Fitting a helical minibinder to a transposase domain

A binder at this site has to cover hydrophobic side chains while also satisfying nearby backbone groups and charges of both signs. The surface, built from strands, loops and the end of a helix, belongs to the Transposase IS111A/IS1328/IS1533 N-terminal domain-containing protein from Acidobacteriota. Nothing here has been assayed; all structures and effects on binding are a model's predictions.

Target sequence: MIIIGCDFHPSWQQVAWLDRETGETGEQKLVHGSGEAQPFYKQLPRPALVGMEATGNCQWFIELVEDLGHVLWIGDAAQIRASYVRKQKNDRRDAGHILKLLAEGRFPRLWAPDREQRDLR

Starting minibinder, 69 residues: QPYTEEEQIDTLAANLDIFERRRRARGSLSPLQQELYDDLMREFRRLVKSPARRRRIMRRAAARRRRAQ

Computed backbone of the complex, before any changes:
Amino acid sequence: MIIIGCDFHPSWQQVAWLDRETGETGEQKLVHGSGEAQPFYKQLPRPALVGMEATGNCQWFIELVEDLGHVLWIGDAAQIRASYVRKQKNDRRDAGHILKLLAEGRFPRLWAPDREQRDLR
Amino acid sequence: QPYTEEEQIDTLAANLDIFERRRRARGSLSPLQQELYDDLMREFRRLVKSPARRRRIMRRAAARRRRAQ
Repeated sequence: MIIIGCDFHPSWQQVAWLDRETGETGEQKLVHGSGEAQPFYKQLPRPALVGMEATGNCQWFIELVEDLGHVLWIGDAAQIRASYVRKQKNDRRDAGHILKLLAEGRFPRLWAPDREQRDLR
Repeated sequence: QPYTEEEQIDTLAANLDIFERRRRARGSLSPLQQELYDDLMREFRRLVKSPARRRRIMRRAAARRRRAQ
């Protein structure tokens, strides 16, 4: 399974990824306006795990990732930022930092009861 | 929902095992792989203080990966 830390911005994102089968890693910038996100996520083995902070204007990206058969985890921005302070001050929102939290089993995933209630039973 | 401590330890060990085998096969890790390995090892040592227990956990992780292949 490939795990991906995503530093999401409205017009672009930075990703850092680890293939948990081979140990391969990579980093990439994806420009949204030129359509670079879809082909990147489409070519991944399914499912991949994508972690990102809670942020605005990301609904289209959530839908894209989930429609491609991947899992998206939204993390608590305050807890992610708190872990930056322990490591280095200038790594805030770094895709590599989010990847690290995923790989360490420390990603502070938000859980929303309303989402589960809306999934219909 | 947060990971349990046991889930964290298993995740750390699985990812460390992949990097350790890759290093043995290729002689080194890339800068990104090395940085991630060092951070994983630091957290693993924080959660599992006993070197003997760390060795047992790592042997189990390697055995699990071989069976999954």

The binder's first helix runs past the target loops containing Arg20 and Gly105. Its second reaches from the target strand around Thr25 to the helix bearing Leu99, Lys100, Ala103 and Glu104. Each round makes one or more substitutions in the working design, the best binder so far, and is judged against it.

Round 1 makes p.Ile18Tyr in the first helix, where isoleucine rests against target Arg20. Predicted affinity falls sharply, and the binder has no reliable placement on the target. A long aromatic ring may be too much to fit beside this loop.

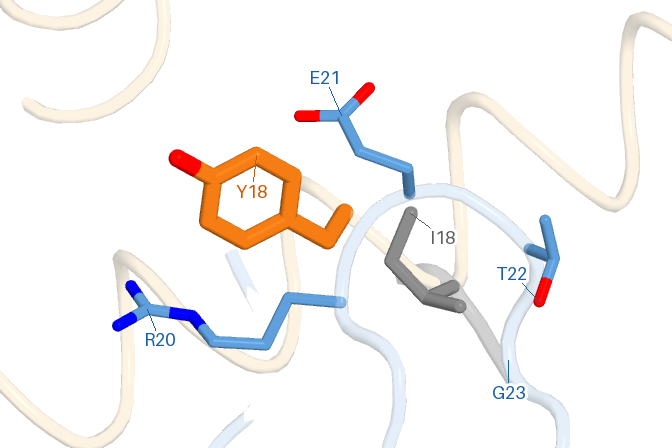
Substitution p.Ile18Tyr beside target Arg20 to Gly23, with the old side chain gray, the new one orange and target residues blue. Dashes in these pictures mark polar contacts in a single prediction; a bond that most other predictions lack is treated as absent in the text.

Round 2 tries p.Leu40Ile in the second helix, where leucine touches target Ala103 and Glu104. The variant ranks far worse. Ile40 reaches only Ala103, and binder Glu43 loses its salt bridge to target Arg106, although binder Glu35 gains one to target Lys100. Moving the side chain's branch closer to the backbone probably upsets the local fit.

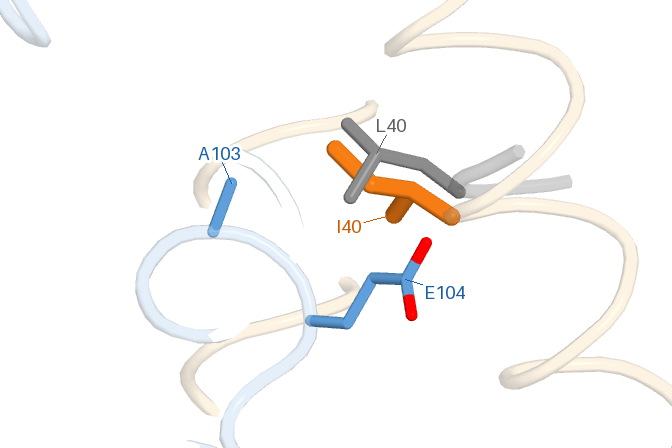
Substitution p.Leu40Ile with target Ala103 and Glu104.

In round 3, p.Glu43Ile replaces the second-helix glutamate that pairs with target Arg106 but also lies against the like-charged target Glu104. This is predicted to be severely damaging. No dependable complex emerges, suggesting that any relief of repulsion is outweighed by putting a hydrophobic group between charged neighbors.

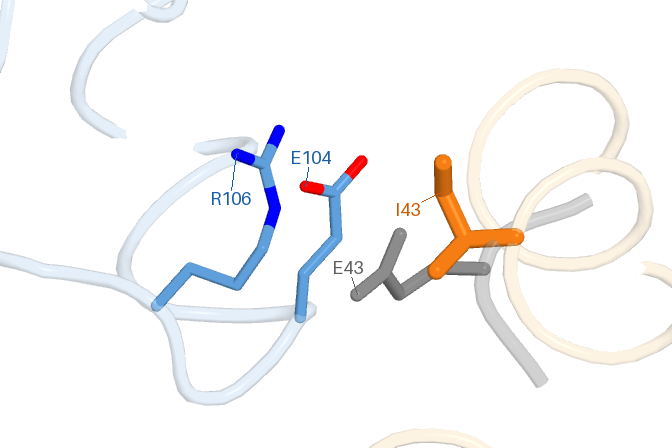
Substitution p.Glu43Ile with target Glu104 and Arg106.

Round 4 exchanges the isoleucine against target Arg20 through p.Ile18Trp. Predicted affinity is much lower, and the binding geometry is uncertain. As with tyrosine, excess bulk is the likely difficulty.

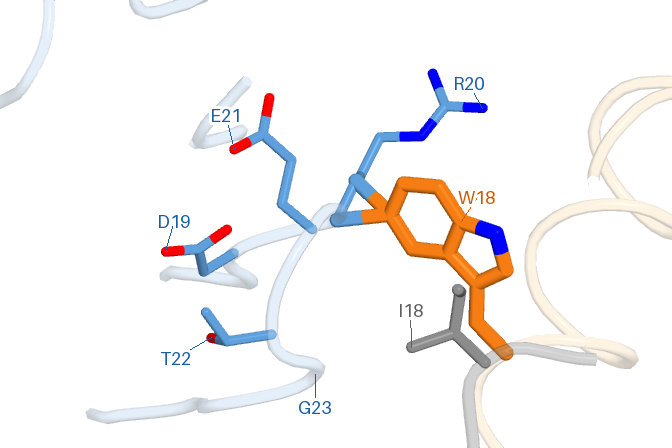
Substitution p.Ile18Trp beside target Asp19 to Gly23.

Round 5 introduces p.Asn15Asp in the first helix, where asparagine hydrogen bonds to target Arg20 and the backbone of target Ala103. The design ranks far worse and cannot be placed with confidence. Aspartate might seem a natural partner for arginine, but it lacks the amide that can donate a hydrogen bond to a backbone carbonyl, which may matter more here.

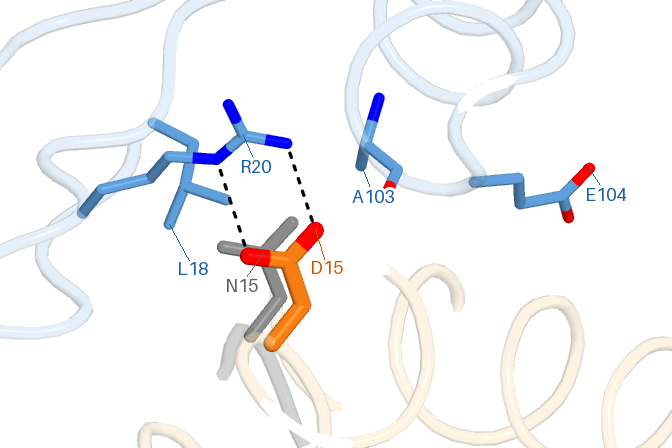
Substitution p.Asn15Asp among target Leu18, Arg20, Ala103 and Glu104.

Round 6 combines p.Gln8Tyr, p.Leu12Met and p.Glu35Gln. In the first helix, Gln8 hydrogen bonds to the backbone of target Gly105 and Leu12 leans on target Glu104; Glu35, in the second, has no steady partner. Predicted affinity falls steeply. With no trustworthy arrangement to inspect, the loss cannot be assigned to any one substitution.

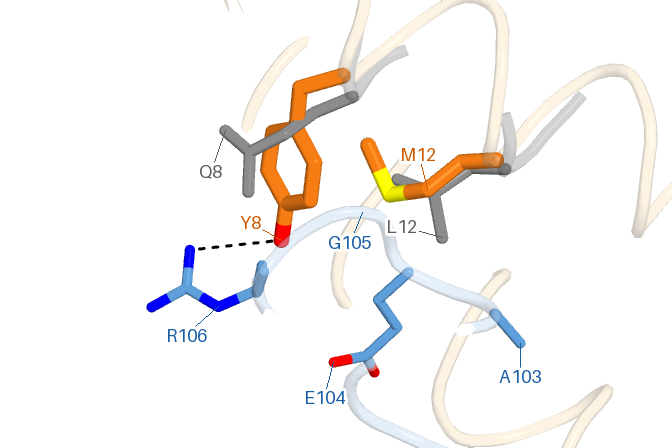
Substitutions p.Gln8Tyr and p.Leu12Met beside target Ala103 to Arg106.

Round 7 makes p.Ile18Val, again at the isoleucine touching target Arg20. Predicted affinity rises, and this becomes the working design. Val18 keeps that contact and also touches target Thr22. Valine is branched like isoleucine but one carbon smaller, which plausibly lets the helix settle closer to the loop.

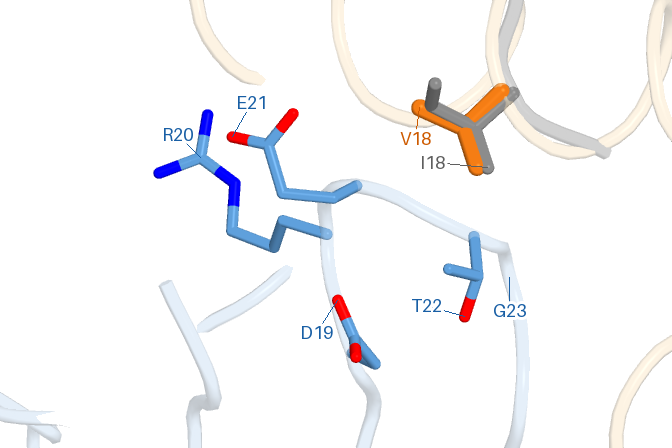
Substitution p.Ile18Val beside target Asp19 to Gly23.

Round 8 applies p.Val18Phe to the valine now lying against target Arg20 and Thr22. The result ranks far worse, with no well-defined complex. Phenylalanine has no polar group to blame, so ring size looks like the problem shared with tyrosine and tryptophan.

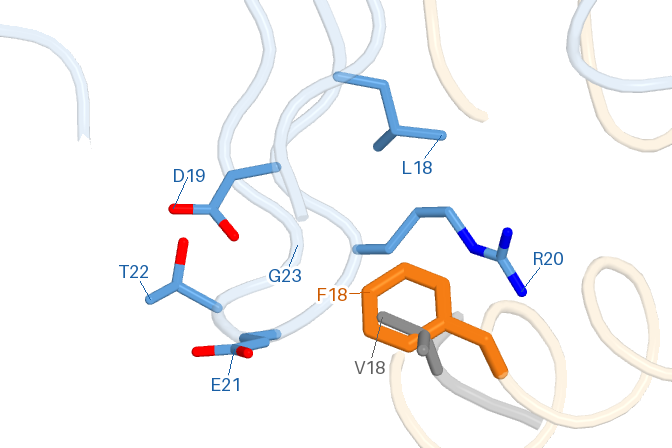
Substitution p.Val18Phe beside target Leu18 to Gly23.

In round 9, p.Gln8Leu replaces a glutamine that, in the working design, sits against target Gly105. Predicted affinity is far lower, and the binder's position becomes unclear. The backbone of this target loop probably suits a polar amide better than a branched hydrocarbon.

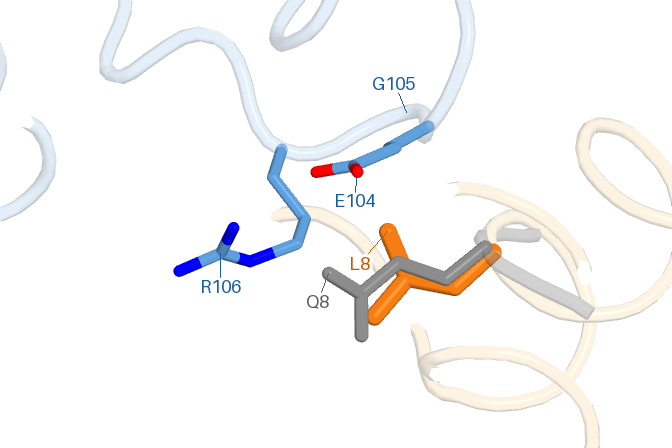
Substitution p.Gln8Leu with target Glu104, Gly105 and Arg106.

Round 10 brings together p.Leu12Pro, p.Asn15Gln and p.Leu40Asn. Both leucines touch target Glu104, Leu40 also meets target Ala103, and Asn15 links target Arg20 with the Ala103 backbone. The combination is predicted to be highly damaging. Pro12 and Asn40 still touch Glu104, but Gln15 loses the hydrogen bonds and lies against target Leu18. That loss, proline's strain on the helix and reduced hydrophobic packing could all contribute.

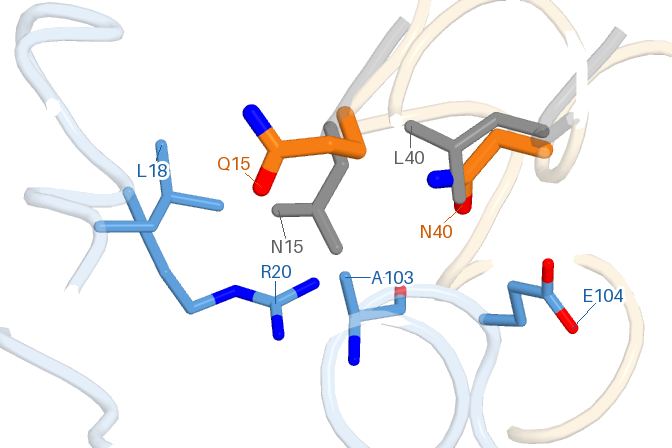
Substitutions p.Asn15Gln and p.Leu40Asn with target Leu18, Arg20, Ala103 and Glu104.

Round 11 makes p.Thr11Asn, p.Leu12Asn and p.Glu43Gln, at residues touching target Gly105, Glu104, and both Glu104 and Arg106, respectively. The design ranks worse. Asn11 only grazes the target, Asn12 hydrogen bonds to the Glu104 backbone, and Gln43 keeps its neighbors without the salt bridge. Elsewhere, binder Arg21 loses a hydrogen bond to the backbone of target Glu21. The new polar contacts apparently fail to repay what is lost.

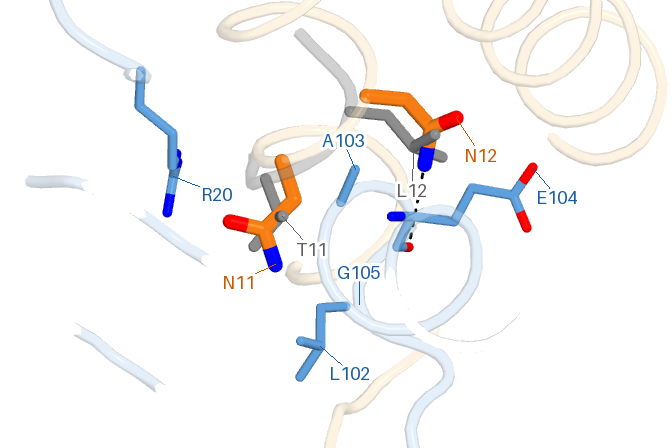
Substitutions p.Thr11Asn and p.Leu12Asn with target Arg20 and Leu102 to Gly105.

Round 12 tries p.Ala14Gly, at a first-helix alanine that just brushes target Arg20. It is predicted to be tolerated, ranking about the same, and is not carried forward. Gly14 makes no lasting contact and the binder's Arg21 hydrogen bond disappears, so neither that bond nor the methyl group seems to contribute much.

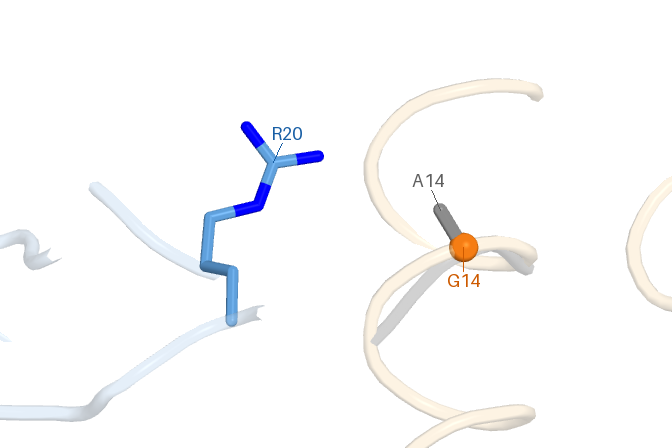
Substitution p.Ala14Gly near target Arg20.

In round 13, p.Gln33Arg changes a second-helix glutamine that hydrogen bonds to the backbone of target Gly23 and rests on target Thr25. Predicted affinity falls a long way, and no convincing complex is found. The longer, charged arginine probably cannot reproduce this close approach to the strand.

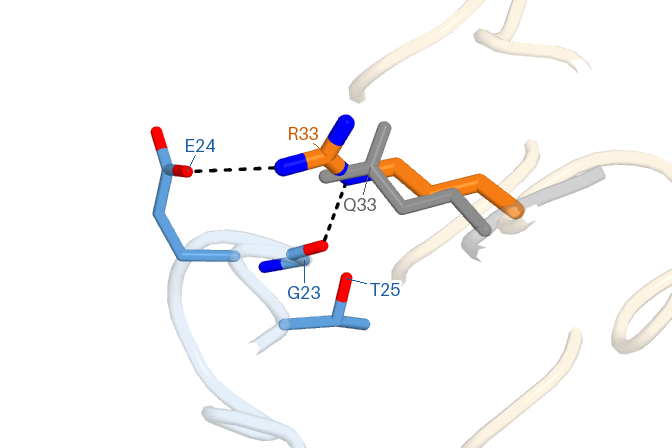
Substitution p.Gln33Arg with target Gly23, Glu24 and Thr25.

Round 14 combines p.Thr11Ser, p.Leu32Met and p.Arg65Tyr. Thr11 touches target Gly105, Leu32 in the second helix covers target Thr25 and Glu27, and Arg65 in the third hydrogen bonds to the backbone of target Arg20. Predicted affinity is essentially unchanged, and the working design stays. Met32 adds target Gly26 to its contacts, while Ser11 only skims the surface and Tyr65 finds no stable partner. Small gains and losses may cancel.

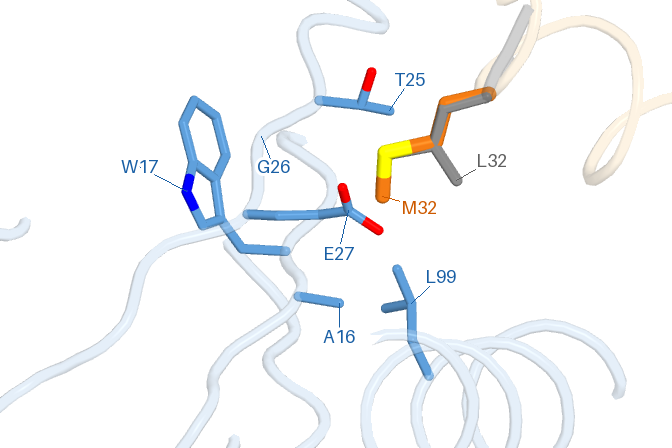
Substitution p.Leu32Met with target Ala16, Thr25, Gly26, Glu27 and Leu99.

Round 15 introduces p.Tyr3Trp, p.Leu12Glu and p.Leu40Gly. Tyr3, in the binder's opening loop, touches target Trp73, Gly105 and Arg106; both leucines meet target Glu104, and Leu40 also target Ala103. The variant ranks far worse. Trp3 retains only Gly105, Glu12 puts a negative charge against Glu104, and Gly40 trades side-chain packing for a backbone hydrogen bond to Glu104. Repulsion and lost packing are both plausible causes, though neither is isolated.

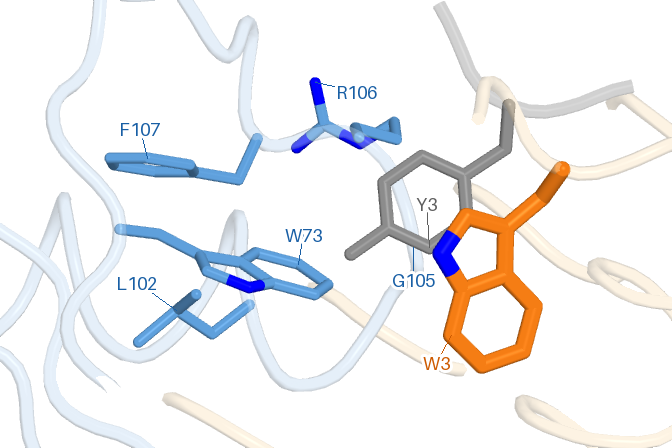
Substitution p.Tyr3Trp with target Trp73, Gly105 and Arg106.

Round 16 makes p.Asp39Ser in the second helix, where aspartate forms a salt bridge with target Lys100 but sits near the like charge of target Glu104. Predicted affinity is higher, and the substitution joins the working design. Ser39 still touches Lys100 and now hydrogen bonds to Glu104, while binder Glu35 takes over the salt bridge. Turning a repulsion into a hydrogen bond is the likely benefit, since the Glu35 bridge also appears in several variants that rank worse.

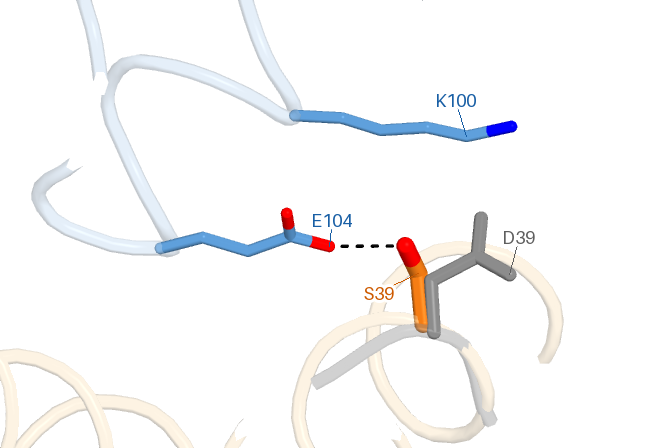
Substitution p.Asp39Ser with target Lys100 and Glu104.

Round 17 combines p.Thr11Ile, p.Leu32Phe and p.Arg65Trp. Thr11 lies against target Gly105 and Leu32 against target Thr25 and Glu27, while Arg65 now only grazes target Arg20 and Glu21. The set is predicted to be advantageous and is kept. Ile11 stays on Gly105, Phe32 keeps Thr25 and reaches target Ala16 and Leu99, and Trp65 makes no persistent contact. The phenyl ring's hydrophobic packing is an attractive explanation, but no variant separates it from the other substitutions.

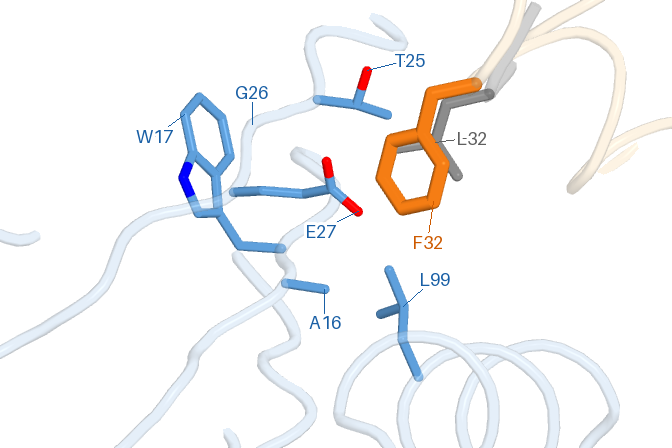
Substitution p.Leu32Phe with target Ala16, Thr25, Gly26, Glu27 and Leu99.

The best design overall carries p.Thr11Ile, p.Ile18Val, p.Leu32Phe, p.Asp39Ser and p.Arg65Trp. It ranks far better than the start, and its interface is predicted with confidence.

Final sequence: QPYTEEEQIDILAANLDVFERRRRARGSLSPFQQELYDSLMREFRRLVKSPARRRRIMRRAAARWRRAQ

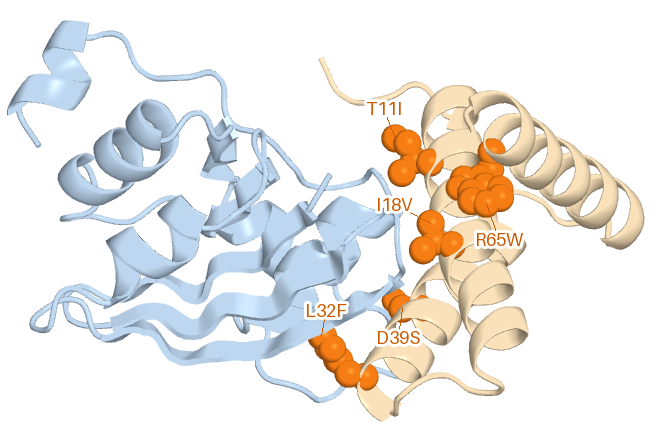
The whole final complex, with the target pale blue, the binder pale orange and side chains that differ from the start as orange spheres.

For this target, the predictions favor amides where the binder meets exposed backbone: Gln8 by target Glu104 and Gly105, Asn15 between target Arg20 and Ala103, and Gln33 at target Gly23. Around these they favor closely fitted hydrophobic groups, with a compact valine at binder position 18 and leucine at 40. Binder Ile11 and Phe32 are supported only as part of a set, and Tyr3 and Leu12 are replaced only in combinations that rank worse. Binder Phe19, Arg22 and Leu36 also line the interface, meeting target Leu18, Glu24 and Leu99 respectively, but their preferences are untested.

At the target's charged patch, the predictions favor a small neutral hydrogen bond donor at binder position 39, with binder Glu35 pairing with target Lys100. Glutamate remains the best option tried at binder position 43, even though its salt bridge is absent from the final model. They argue against aromatic rings at binder position 18, branching next to the backbone at 40, hydrophobic replacements at 8 or 43, and exchanging the amides at 15 and 33 for charged groups.